# Changes to a minibinder against ribonuclease P protein

The target was the ribonuclease P protein component from Alphaproteobacteria.

Target sequence: MFSKPVKIKKRPDFLRIAKNGVKEVRSGLVLQALRRETPTESNPEPAIRIGYTASKKIGKAVVRNRAKRRLRALCAELLPVEGIHGFDYVVIARFKTAGAPYQKLFNELQDALRCIKNVAD

Starting binder sequence: DEYIEELKRILKEYIENKYDNYLEKSKDEFSEELQIEFGDFFEEIKENFFNNYDKMDLADLEIALYQILLLVGDDSDLDFDY

The two are predicted to dock like this:
Amino acid sequence: MFSKPVKIKKRPDFLRIAKNGVKEVRSGLVLQALRRETPTESNPEPAIRIGYTASKKIGKAVVRNRAKRRLRALCAELLPVEGIHGFDYVVIARFKTAGAPYQKLFNELQDALRCIKNVAD
Amino acid sequence: DEYIEELKRILKEYIENKYDNYLEKSKDEFSEELQIEFGDFFEEIKENFFNNYDKMDLADLEIALYQILLLVGDDSDLDFDY
């Protein structure tokens, strides 16, 4: 069983991922991913890190909170299975995130994660 | 359509008018090397926006806005999950 993903909370980390990461764009979300460089000798279980963000321009607080809740639920389900250890991920809410069918968002995130995995090899 | 034009107006405002916010925030938050690196990132976003103004679709604009808000926005512009 893999470790629970650790939340990214610091602005420089979001910026590093935004500048240097790969992007997978879908109608209901954007996934960014970037491999961290970590020492292997002192890191017996490298964590997946995950950040969630939404621009305040996508809607009012209720809309943004719904979008983030949906993205958190999707990532909790998909990152343990599809995520790559040692990676930082950011999922960005889009205008449609709050209102899209959950299964559509699930399929989009799964596909985006698998695309990242294929390129990482 | 109208939302796309609104995003363009907002993005242009931040690019043209908020760079001083980046300069002030970066002095307090970033090492000298990071200040240069993220300043270069700002210029890349600015150049891409103006060079591709007529060609950017909604996703392009949403991504660019997110990136600019990371650089020059205040705490009220982005929601992060703790």

Nothing was measured in a lab; every structure and outcome here is a computed prediction.

## 1. S76D+D77Y

Binder loop residues S76 and D77 both hydrogen-bonded to target K56 through their backbones. The changes left the predicted complex about as stable as before, so the starting design remained the incumbent. Both bonds persisted, as backbone bonds can when side chains change, and Y77 rested against target K57 without evident benefit.

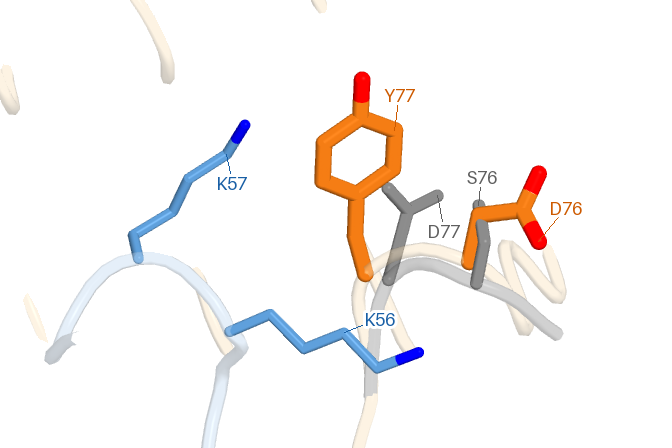
S76D and D77Y beside target K56 and K57, with old side chains gray, new ones orange and target residues blue. Here and below, any dashes link polar atoms that lie close in one sampled model; the discussion ignores those that don't recur across predictions.

## 2. F30Y+L71D

Binder loop residue F30 lay against target P12 and L15, while L71 in helix 3 touched L15 and made a backbone hydrogen bond to target R11. The pair was a major downgrade to predicted binding. No reliable pose emerged. Placing a carboxylate and a hydroxyl beside the nonpolar L15 was plausibly costly.

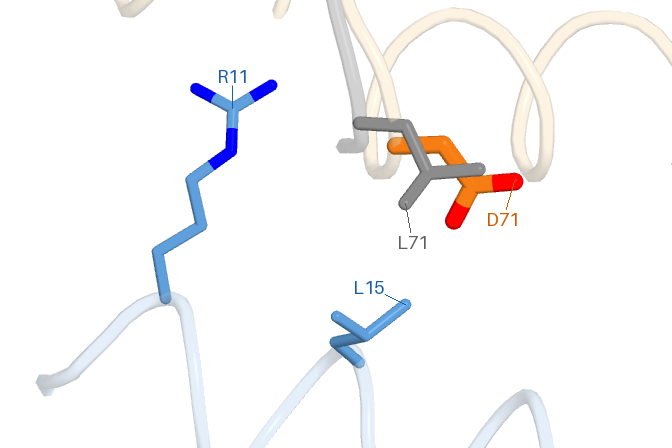
L71D near target R11 and L15.

## 3. F38L+L70F

Binder F38 in helix 2 covered target L15, R16 and K19. Binder L70 in helix 3 touched target F14 and L15, its backbone bonding to R11. The variant's predicted affinity sank far below the incumbent's, and its placement was uncertain. Both replacements were hydrophobic, suggesting that shape also mattered here.

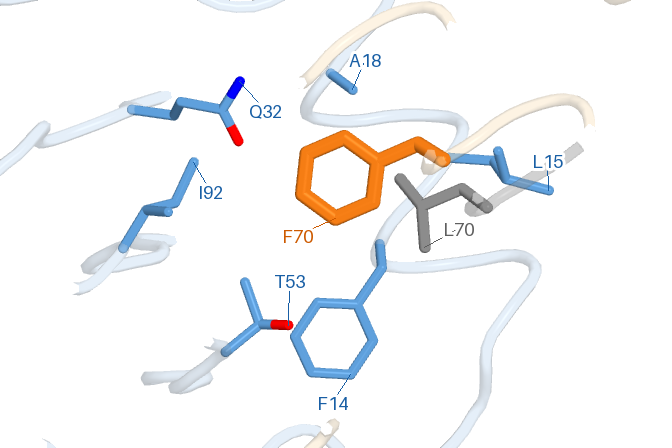
L70F among target F14, L15, A18, Q32, T53 and I92.

## 4. K25E+F41K

Binder K25 in helix 1 sat near the like-charged target R11, and binder F41 in helix 2 lay across target L15, A18 and K19. The pair was predicted to be highly detrimental to binding. The complex could not be modelled with confidence. Any relief of repulsion at R11 may have been outweighed by putting lysine on a nonpolar patch beside K19.

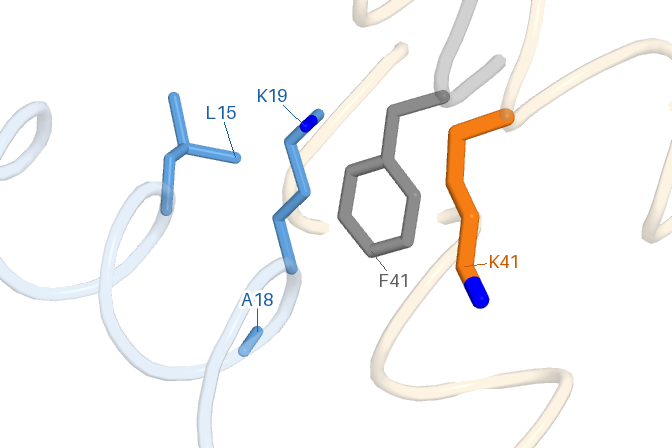
F41K near target L15, A18 and K19.

## 5. E62P+D79N

Binder E62 in helix 3 formed a salt bridge with target R94 and a hydrogen bond to the target F95 backbone. Binder strand residue D79 made backbone bonds to target T53 and A54 and salt bridges to K56, R64 and K68. In this variant, predicted binding was greatly diminished. No dependable pose remained. Both acidic charges were gone, and proline may also have distorted the helix.

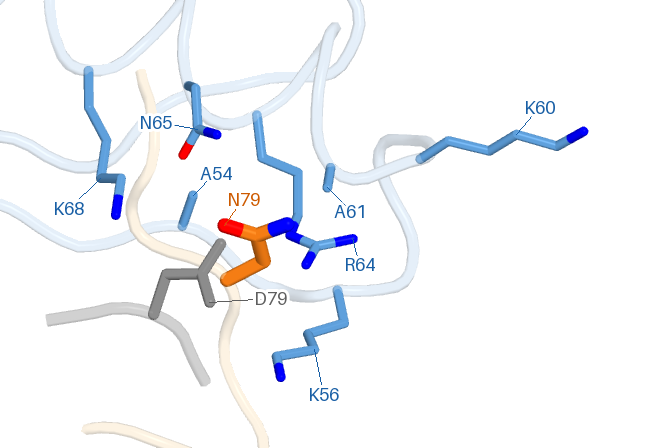
D79N, laid onto the earlier design's pose, near target A54, K56, R64 and K68.

## 6. F80V+Y82F

Binder strand residue F80 touched target F14 and T53, and the backbone of terminal Y82 bonded to target K7. With these changes the design became a stronger predicted binder and the new incumbent. V80 kept both neighbours, and F82 settled against target K9. Valine's preference for strands and the less polar terminal ring could each have helped.

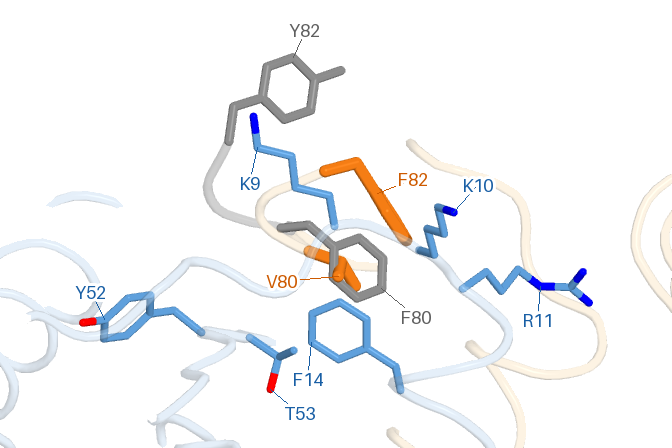
F80V and Y82F with target K9, K10, R11, F14, Y52 and T53.

## 7. S26A+L58I

Binder S26 in helix 1 had no lasting target contact, and L58 in helix 3 only grazed target R94. The modelled complex was about as stable as the incumbent's, which was kept. A26 stayed clear of the target, while I58 met target F95, apparently too peripheral a contact to matter.

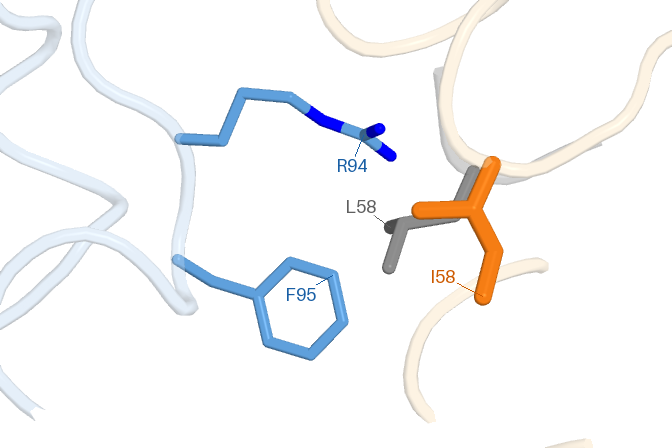
L58I beside target R94 and F95.

## 8. S76D+D77E

In the incumbent, binder S76 only brushed target K56, while D77 bonded to it backbone to backbone. The pair was an upgrade to predicted binding and was carried forward. D76 made a backbone bond to K56, and E77 kept the existing one. Extra negative charge near target K56 and K57 probably helped. S76D had brought no gain alongside D77Y, though that variant had no added net charge and a different background.

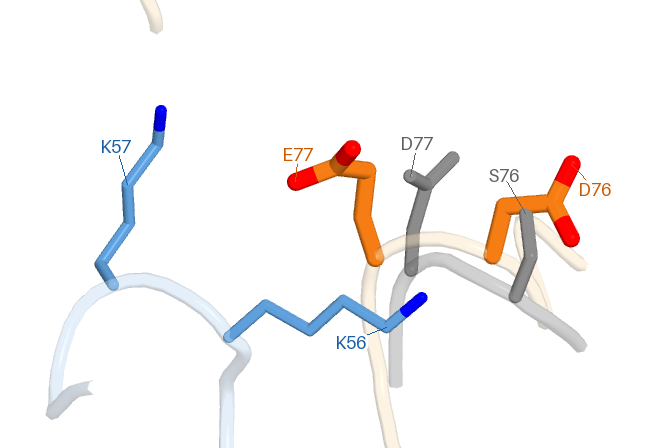
S76D and D77E beside target K56 and K57.

## 9. F38N+E62Q

Binder F38 covered target P12, L15 and R16, and binder E62 paired with target R94. Predicted affinity fell below the incumbent's. N38 hardly reached L15, while Q62 touched R94 and F95 but offered R94 only a neutral hydrogen bond. Lost nonpolar packing, lost charge or both could explain the decline.

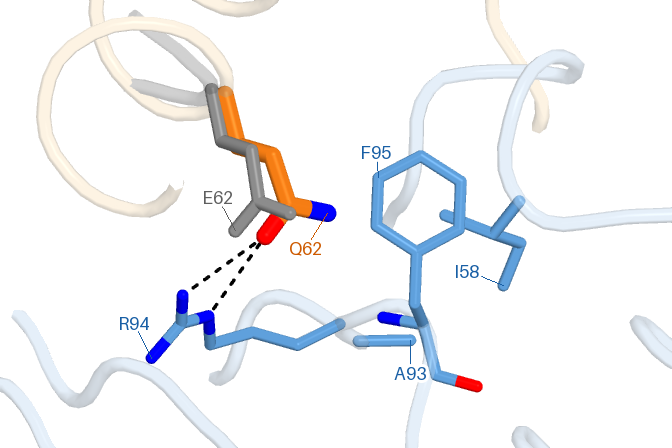
E62Q near target I58, A93, R94 and F95.

## 10. F38A+V72L

Binder F38 again started against target P12, L15 and R16, whereas V72 in helix 3 had no regular target contact. The pair was predicted to be detrimental relative to the incumbent. A38 lost touch with the target, and L72 merely skimmed target R11. Removing the ring probably left the L15 patch poorly covered.

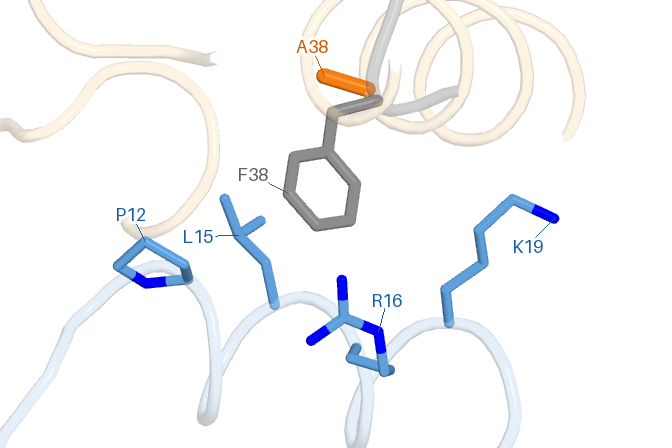
F38A facing target P12, L15, R16 and K19.

## 11. I4E+D79W

Binder I4 in helix 1 made no sustained target contact. Binder D79 bonded to the target A54 backbone and formed salt bridges with R64 and K68. Predicted binding was enhanced, and the variant became the incumbent. E4 stayed off the interface. W79 spread over target Y52, T53, A54, K68 and R72, keeping the A54 bond and restoring a backbone bond to T53. Its broad ring, lying along the basic side chains, probably more than replaced the salt bridges, though E4's added charge may have contributed.

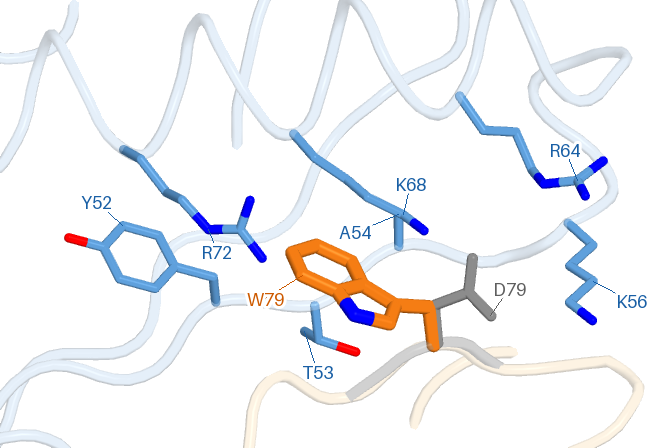
D79W among target Y52, T53, A54, R64, K68 and R72.

## 12. F38V+L70N

Binder F38 touched target P12 and L15, and binder L70 touched target F14 and L15. Swapping both gave a much weaker predicted binder. V38 scarcely met L15. N70 still touched it and hydrogen-bonded to target R11 and the F14 backbone, but these bonds apparently could not make up for reduced hydrophobic cover.

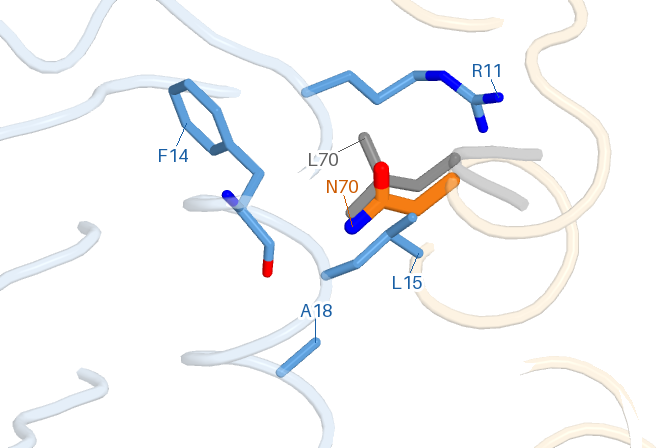
L70N near target R11, F14, L15 and A18.

## 13. G73E+F82E

Binder loop residue G73 only just reached target R11. Binder F82 nestled among target K9, K10, R11 and F14, its backbone bonded to K7. The changes destabilized the predicted complex. E73 gained a salt bridge to R11, but binder D75 lost its own, and E82 kept only the K7 bond. Even among basic residues, the ring's packing seemed worth more than added charge, although losing glycine's flexibility may also have hurt.

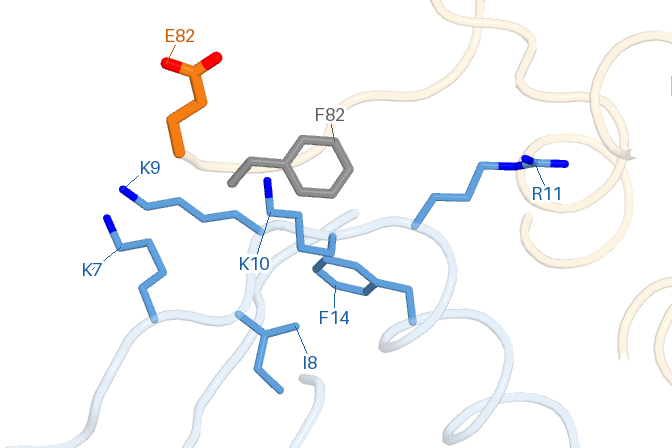
F82E near target K7, K9, K10, R11 and F14.

## 14. L78R+F82Y

Binder strand residue L78 rested on target S55, and binder F82 occupied its site among target K9, K10, R11 and F14. The pair was a downgrade to predicted binding. R78 made only faint contact with target T53, and Y82 with target K7. The hydroxyl may have fitted the site poorly, and arginine may have been repelled by the basic surface.

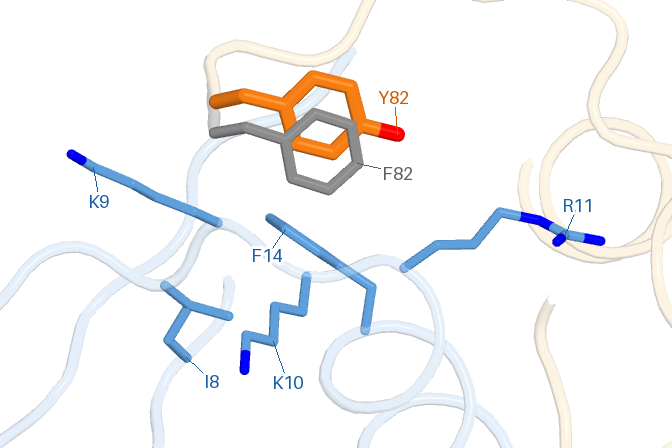
F82Y beside target I8, K9, K10, R11 and F14.

## 15. F30L+E62W

Binder F30 touched target P12 and L15, while binder E62 engaged target R94 and the F95 backbone. Predicted affinity dropped far below the incumbent's. L30 reached only P12. W62 moved onto target S55, K57 and I58, and binder Y3, E6 and L7 lost contact with K57. The bulky ring may have displaced helix 1 while also giving up the R94 salt bridge.

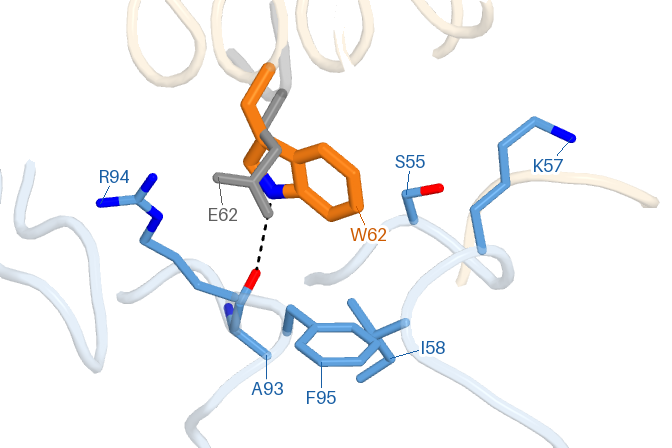
W62, from the E62W change, among target S55, K57, I58, R94 and F95.

## 16. F30W+L34D

Binder F30 spanned target P12 and L15, and L34 in helix 2 lightly touched P12. The pair was predicted to be detrimental to binding. W30 kept only L15, and D34 formed a salt bridge with target R16. That bridge apparently did not offset the lost packing around P12.

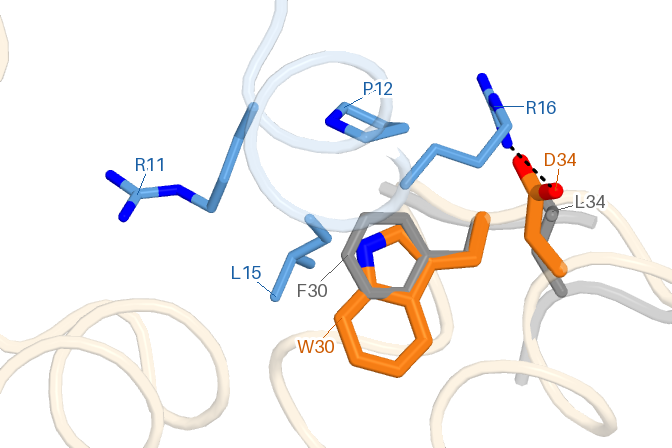
F30W and L34D with target R11, P12, L15 and R16.

## What the predictions favored

The best design was variant 11, carrying I4E+S76D+D77E+D79W+F80V+Y82F. It was predicted to bind far better than the starting design, with a confidently modelled interface.

Final binder sequence: DEYEEELKRILKEYIENKYDNYLEKSKDEFSEELQIEFGDFFEEIKENFFNNYDKMDLADLEIALYQILLLVGDDDELWVDF

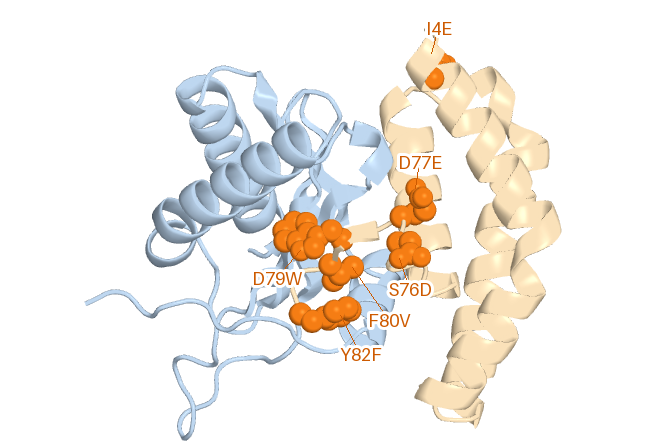
The final complex, with the target pale blue, the binder pale orange and side chains that differ from the start as orange spheres.

Because changes came in pairs, preferences at single positions remained inferences. The predictions favored a hydrophobic cluster over target P12, F14, L15 and A18, formed by binder F30, F38, F41, L70 and L71. Every variant that altered this cluster did worse, whether the replacement was polar or a differently sized hydrophobe. Binder I63 and Y66 added packing on the target's sheet but were never varied.

Each gain included changes in the binder's C-terminal segment, whose backbone paired with target Y52, A54 and K56. The favored side chains there were a broad aromatic at 79, a compact valine at 80 and phenylalanine at 82.

Acidic binder residues suited the surrounding basic surface: E62 at target R94, E6 and E77 at K57, E29 and D75 at R11, and D81 at K7 and R72. The predictions argued against replacing E62, adding positive charge at the interface, or trading the packing at binder 30 and 82 for salt bridges nearby.